Nanobody variants against a transcriptional regulator

The target is a transcriptional regulator, or possibly one domain of it: MEKLTIQEEEVMLYIWSIGDCFVKEIVSKFPDPKPPYTTVASIVNNLKRKGYVAAQRFGNTYQYTPLIKQSEYKRTFMGGVVQNYFANSYKEMVSFFAKEQKISADDLKDIINLIEKGKEK

The starting nanobody, numbered sequentially along its chain, is: QVQLVESGGGLVQPGGSLRLSCAASGFTFSKHKMTWVRQAPGKGPEWIATIADDGDTIYDDSTKGRFTISRDNAKNTLYLQMTSLKPEDTALYYCAKRGNYYDDDEESRKEYRGPGTQVTVSS

The two are predicted to dock like this:
Amino acid sequence: MEKLTIQEEEVMLYIWSIGDCFVKEIVSKFPDPKPPYTTVASIVNNLKRKGYVAAQRFGNTYQYTPLIKQSEYKRTFMGGVVQNYFANSYKEMVSFFAKEQKISADDLKDIINLIEKGKEK
Amino acid sequence: QVQLVESGGGLVQPGGSLRLSCAASGFTFSKHKMTWVRQAPGKGPEWIATIADDGDTIYDDSTKGRFTISRDNAKNTLYLQMTSLKPEDTALYYCAKRGNYYDDDEESRKEYRGPGTQVTVSS
């Protein structure tokens, strides 16, 4: 899976939110002031070249379809972050955010319940 | 069950006007963006316009200024007002409920299309 630049990742996150989409729809998602159409189109072409999207002609434009699921990308990205910044320990990552007060005790209780549910008796 | 039913197509002379309707049911219409697409025989699909849940509209340039997308959330109905019709506008016109890929929910990602309504522009 080829690595995305910051700008490519931002555009790809919009594409995952929209689903199958046209460049004009992607541009509309940006806050004002919006980037030029041609800038976004160039980034989408890079995403196509990197295998993240496929293109299908829809008249004078193309519809772009995600080829890589956001969940697959998240696993790869988070795996790299945990490896590089948290000594390959998901426990260390959770502890870091808990100390930063980004995860509440109630959130942790919900996570514990999710883990227990996943074990199934 | 999601259902989309288009109507309002027919035979019209060049320069004429038609209003297409798309009756929607089986989902919360007001929370979904909707799209009009057309397809002429032997050709690929062509995007016309998208209308967001908040009413914002986005048009392909080929029909901009002649076609207007709108919605009535109280009636669960999507519209396409077509004016200055040309023979090249002859096609089967579909409405579509667009999918949302943000969540990993399979149902949120699902796109639905109706059977379409035929528009024929001929003298």
């Amino acid at each position: 899976m080829e690595k995305l630049t910051i700008q490519e990742e931002e555009v790809m996150l919009y594409i995952w939110s929209i689903g199958d989409c046209f460049v004009k729809e992607i541009v509309s998602k940006f806050p004002d002031p919006k980037p030029p159409y041609t800038t976004v189109a160039s980034i989408v072409n890079n995403l196509k070249r990197k295998g993240y999207v496929a293109a299908q002609r829809f008249g004078n434009t193309y519809q772009y379809t995600p080829l890589i699921k956001q969940s697959e990308y998240k696993r790869t990205f988070m795996g790299g972050v945990v490896q590089n910044y948290f000594a390959n320990s998901y426990k260390e990552m959770v502890s870091f955010f808990a100390k930063e007060q980004k995860i509440s005790a109630d959130d942790l209780k919900d996570i514990i319940n999710l883990i227990e549910k996943g074990k199934e008796k | 069950q999601v259902q989309l039913v288009e109507s309002g197509g027919g035979l019209v002379q060049p320069g004429g006007s038609l209003r297409l309707s798309c009756a929607a049911s089986g989902f919360t219409f007001s929370k979904h963006k909707m799209t009009w697409v057309r397809q002429a025989p032997g050709k690929g699909p062509e995007w016309i316009a998208t209308i967001a849940d908040d009413g914002d509209t986005i048009y392909d340039d080929s029909t901009k200024g002649r076609f207007t997308i709108s919605r009535d959330n109280a009636k669960n109905t999507l519209y396409l007002q077509m004016t200055s019709l040309k023979p090249e506008d002859t096609a089967l016109y579909y409405c579509a409920k667009r999918g949302n890929y943000y969540d990993d929910d399979e149902e949120s990602r699902k796109e639905y299309r109706g059977p379409g309504t035929q528009v024929t522009v001929s003298s």

Every structure here, and every gain, loss or lack of change in binding, is computed rather than measured.

The first trial combines Lys33His in the binder's CDR1, Asp56Ser in CDR2 and Arg98Leu in CDR3, and is predicted to diminish binding greatly. In the starting design, Arg98 forms a salt bridge with target Glu25 and a hydrogen bond to the backbone of target Asp20, neither of which a leucine side chain can make. Lys33 only grazes the target, and Asp56 has no lasting contact. The variant cannot be placed reliably, so the start remains the parent sequence, the best design so far and the basis for the next edits.

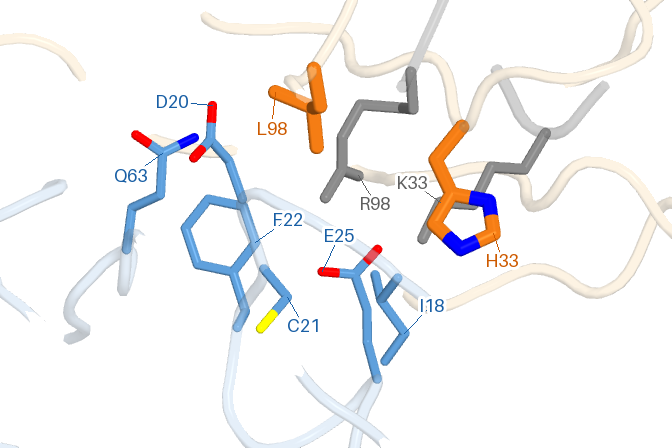
Arg98Leu and Lys33His near target Asp20 and Glu25, with old side chains in gray, new ones in orange and target residues in blue. The close-ups each come from a single predicted structure, whose polar contacts are dashed; the description keeps to bonds found in a majority of the models.

Arg98Val, alone in trial 2, is predicted to bind far more weakly and yields no dependable complex. This isolates position 98: a short, nonpolar side chain presumably cannot replace the long, positive one that reaches both Asp20 and Glu25 on the target.

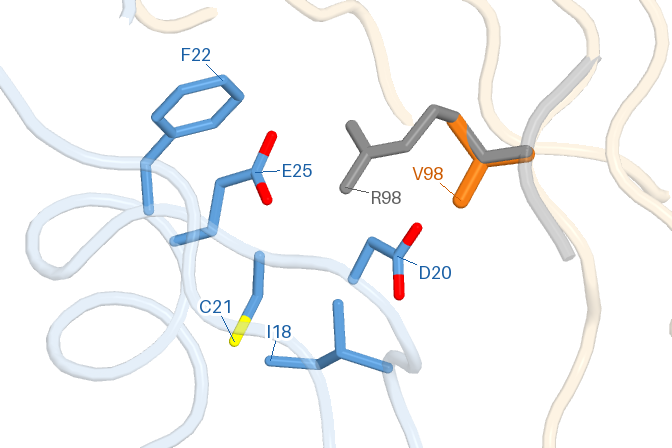
Arg98Val laid onto the parent's pose, near target Asp20 and Glu25.

Trial 3 makes Lys33Asp, which is predicted to boost binding. The lysine merely brushes target Ile18 and Glu25, whereas the aspartate forms a salt bridge with target Lys29. Reversing the charge probably suits this positive neighbor. The edit joins the parent sequence.

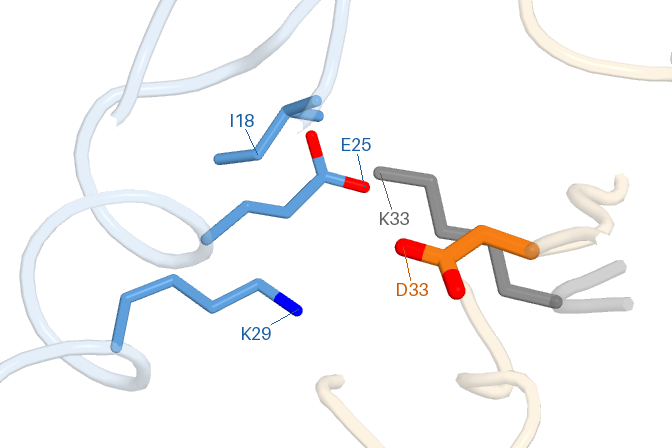
Lys33Asp with target Ile18, Glu25 and Lys29.

In trial 4, Thr35Lys in CDR1 with Asp104Ser and Arg109Tyr in CDR3 leaves predicted binding about the same. Lys35 gains a hydrogen bond to target Gln63, and Tyr109 loses the arginine's contact with the similarly charged target Lys69. Elsewhere, binder Arg98 meets target Ile18, while binder Lys64 comes near the positive target Lys24. Gains and losses may cancel, and the edits are not kept.

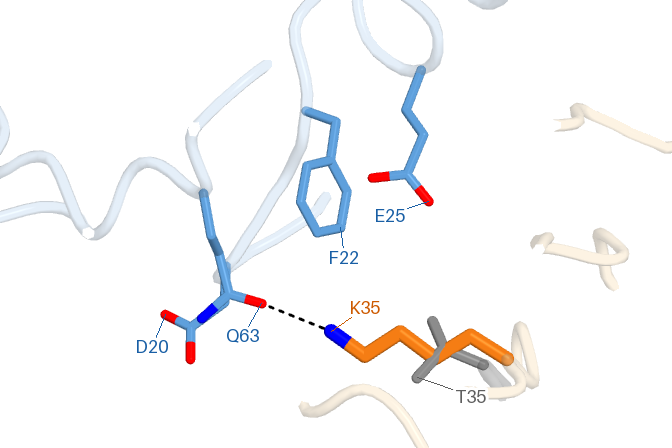
Thr35Lys with target Asp20, Phe22, Glu25 and Gln63.

The CDR3 edits Asn100Trp and Tyr101Thr, in trial 5, are predicted to be neutral. Tyr101 lies against target Trp16, Gly19 and Pro66 and hydrogen-bonds to Asp20. The smaller threonine rests on target Ser17 instead, and Trp100 finds no stable partner. The contacts do not explain why this costs so little. The parent sequence stands.

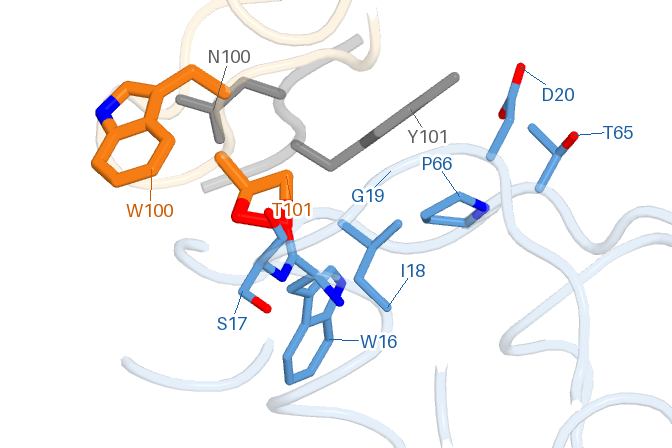
Tyr101Thr and Asn100Trp near target Trp16, Ser17, Asp20 and Pro66.

Trial 6 pairs Thr50Ser in CDR2 with Tyr102Lys in CDR3, and predicted binding holds level. Serine retains a hydroxyl and the hydrogen bond to target Glu25, which suggests that threonine's methyl group is dispensable. Position 102 trades glancing contact with target Trp16 and Gln70 for contact with Ser17. Neither edit is carried forward.

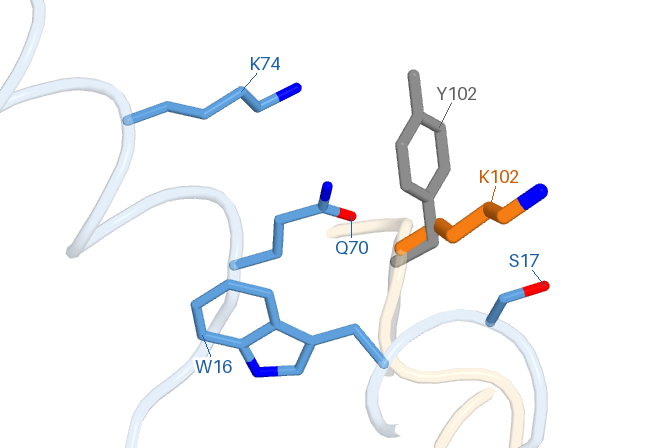
Tyr102Lys with target Trp16, Ser17, Gln70 and Lys74.

Asp53Gln in CDR2, with Arg98Lys and Glu111Asp in CDR3, makes little predicted difference in trial 7. Lys98 preserves both the salt bridge to target Glu25 and the hydrogen bond to the Asp20 backbone, so either long, positive side chain appears to serve. Position 53 stays unengaged, and Asp111 still puts a negative charge beside target Asp20. The parent sequence is unchanged.

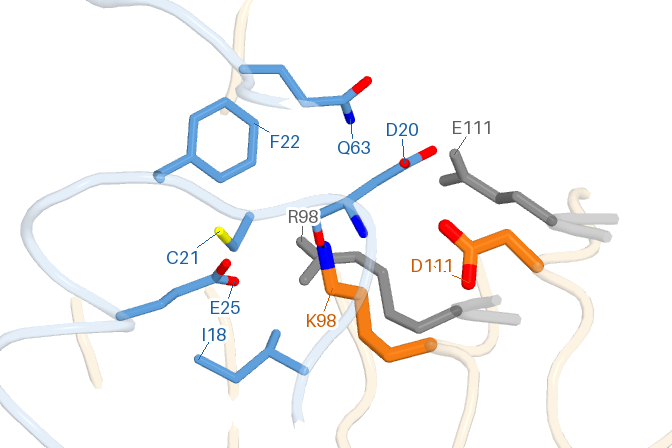
Arg98Lys and Glu111Asp near target Asp20, Glu25 and Gln63.

With Thr50Arg, trial 8 is predicted to bind more weakly. Arginine replaces the hydrogen bond to target Glu25 with a salt bridge, but binder framework residue Trp47 loses contact with target Lys24. The likely reason is that a site suited to threonine or serine accommodates a bulky residue poorly, even one of complementary charge.

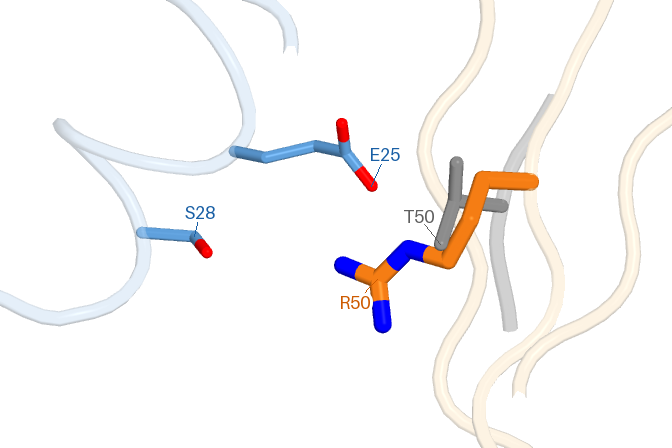
Thr50Arg with target Glu25 and Ser28.

Trial 9 introduces Arg98Trp, Tyr102Phe and Asp104Ile, and is predicted to diminish binding sharply. No trustworthy bound arrangement emerges. Tyr102 and Asp104 only skim the target in the parent sequence, so the loss of Arg98's polar links is the likeliest cause, in line with Arg98Val.

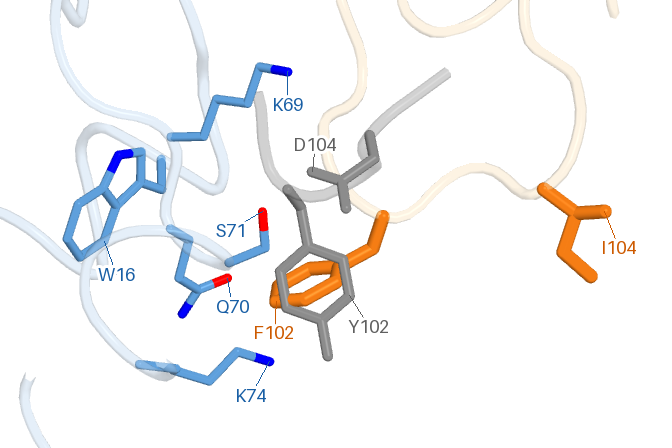
Tyr102Phe and Asp104Ile laid onto the parent's pose, near target Trp16, Gln70 and Ser71.

On its own in trial 10, Glu111Asp has no clear effect on predicted binding and is not kept. The shorter side chain still sits against target Asp20, so any repulsion between the two acids probably persists.

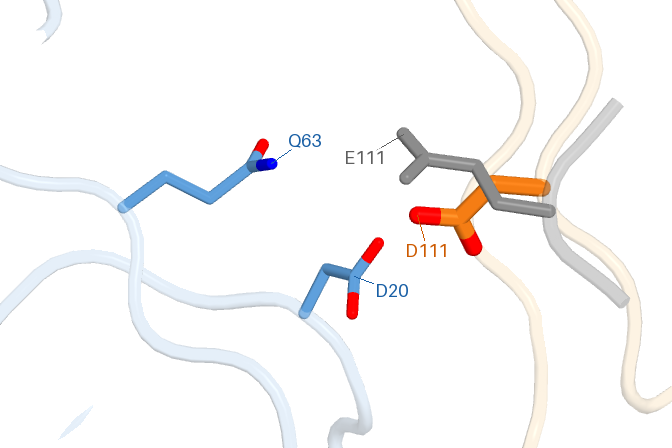
Glu111Asp with target Asp20 and Gln63.

Trial 11, with Asp104Ser and Arg109Asn, is predicted to bind about as tightly as the parent sequence, which is retained. The faint contact of Asp104 with target Ser71 disappears, as does the contact of Arg109 with target Lys69. This stretch of CDR3 seems to contribute little overall.

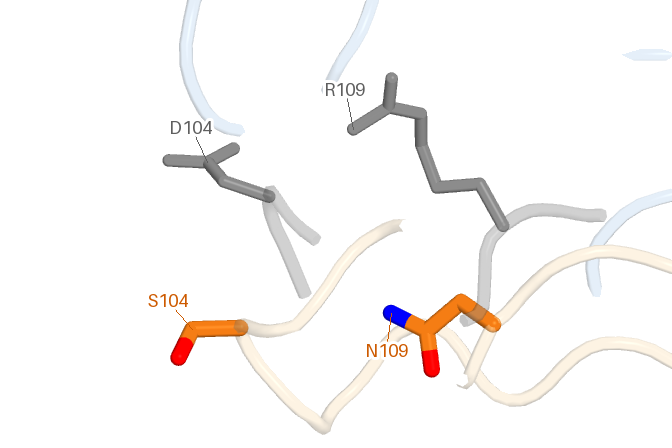
Arg109Asn and Asp104Ser, with the old binder laid onto the new pose and no target residue close enough to draw.

Together, Thr50Lys, Tyr102His and Glu111Tyr are predicted to diminish binding greatly in trial 12. Lysine removes the hydroxyl that bonds to target Glu25, and tyrosine adds bulk beside target Asp20. Crowding at position 50 would fit the Thr50Arg result, but the complex is too uncertain to inspect and no single edit can be blamed.

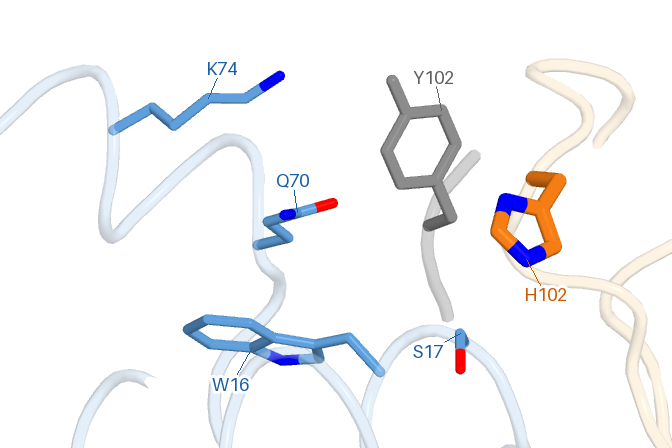
Tyr102His laid onto the parent's pose, near target Trp16, Ser17 and Gln70.

Trial 13 makes Ile58Leu in CDR2, with essentially no change in predicted binding. Isoleucine rests against target Lys24 and Ser28, and leucine against Glu25 and Ser28 on the same helix. The two equally sized hydrophobic residues seem interchangeable here, and the parent sequence keeps isoleucine.

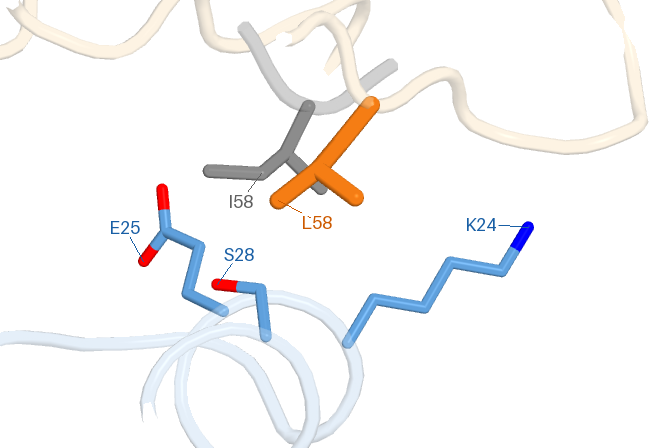
Ile58Leu with target Lys24, Glu25 and Ser28.

Combining Asp33His, Ile58Leu and Arg98Leu in trial 14 gives a variant predicted to bind much more weakly, with no well-defined position on the target. It gives up the side chains that form salt bridges to target Lys29 and Glu25. Since Ile58Leu alone is neutral, the edit at 98, perhaps along with that at 33, is the probable cause.

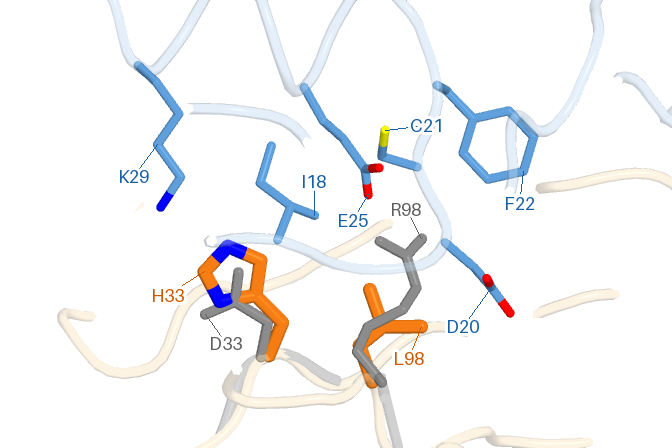
Arg98Leu and Asp33His laid onto the parent's pose, near target Asp20, Glu25 and Lys29.

Trial 15 combines Asp33Met, Ile58Val and Arg98Lys, and is predicted to bind more tightly. Met33 exchanges the salt bridge for close contact with target Ile18 and Lys29. Val58 still touches target Lys24, and Lys98 keeps both polar links while also leaning on target Ile18. Better nonpolar contact around Ile18 may outweigh the lost charge pair, though the credit cannot be divided. All three edits enter the parent sequence.

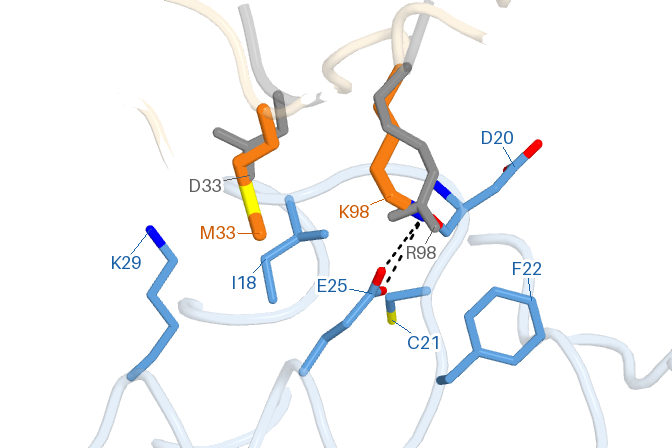
Arg98Lys and Asp33Met near target Ile18, Asp20, Glu25 and Lys29.

In trial 16, Met33His and Val58Leu are predicted to diminish binding by a large margin. Histidine loses target Ile18 and scarcely reaches Lys29, while Leu58 shifts from target Lys24 to Glu25 and Ser28. Leucine is tolerated in trial 13, so the rigid, polar histidine is the stronger suspect, although neither edit is isolated in this background.

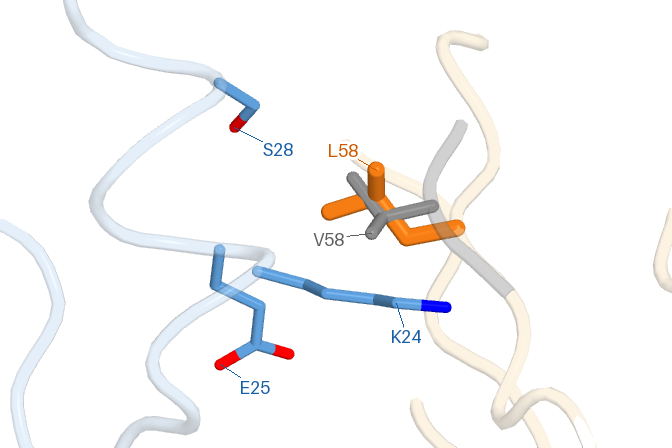
Val58Leu with target Lys24, Glu25 and Ser28.

Lys98Arg and Glu111Thr, in trial 17, are predicted to boost binding. Arg98 maintains the links to target Asp20 and Glu25 without lysine's contact with Ile18, and binder Trp47 gains contact with target Thr61. The uncharged Thr111 only grazes Asp20. Relief of charge repulsion is a plausible explanation, given that arginine and lysine behave similarly in trial 7, but Glu111Thr is not tested alone. Both edits are kept.

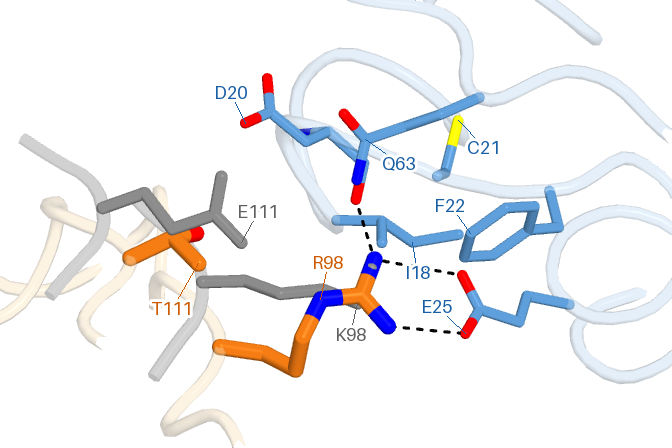
Lys98Arg and Glu111Thr near target Ile18, Asp20 and Glu25.

The trial 17 design is the best overall. It differs from the start by Lys33Met, Ile58Val and Glu111Thr and is predicted to bind far more tightly, with moderate confidence in the modelled interface. Its sequence is: QVQLVESGGGLVQPGGSLRLSCAASGFTFSKHMMTWVRQAPGKGPEWIATIADDGDTVYDDSTKGRFTISRDNAKNTLYLQMTSLKPEDTALYYCAKRGNYYDDDEESRKTYRGPGTQVTVSS

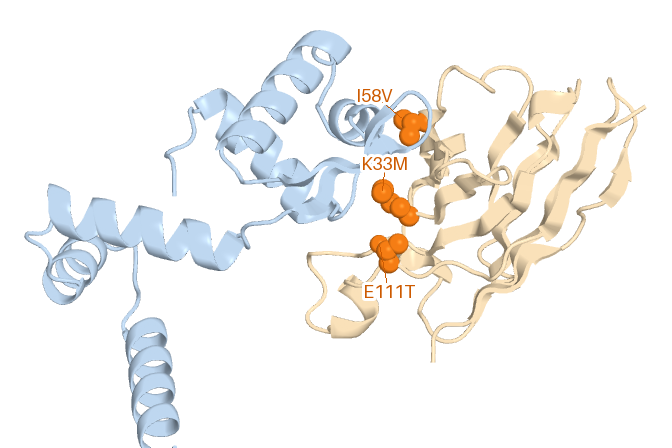
The whole final complex, with the target in pale blue, the binder in pale orange and side chains that differ from the start as orange spheres.

The modelled interface rests partly on binder residues that no trial changes. Framework Val37, Pro45, Glu46 and Trp47 gather around target Phe58 and Gly59, with Trp47 also meeting Phe22, Lys24 and Thr61. Binder Asp61 and the backbone of Tyr59 hold target Lys24. In CDR3, Tyr101 and Tyr102 touch target Trp16 and Ser17 but tolerate some substitution.

Above all, the predictions favor arginine or lysine at binder position 98, linking target Glu25 and the Asp20 backbone. They also favor a small hydroxyl side chain at 50, an aliphatic one at 58 and probably a small, uncharged one at 111. At 33, beside target Lys29, they prefer aspartate to lysine, and methionine appears in the best designs, although it is not among the final model's main contacts. They argue against hydrophobic residues at 98, long positive residues at 50 and, less certainly, histidine at 33 or an acid next to target Asp20.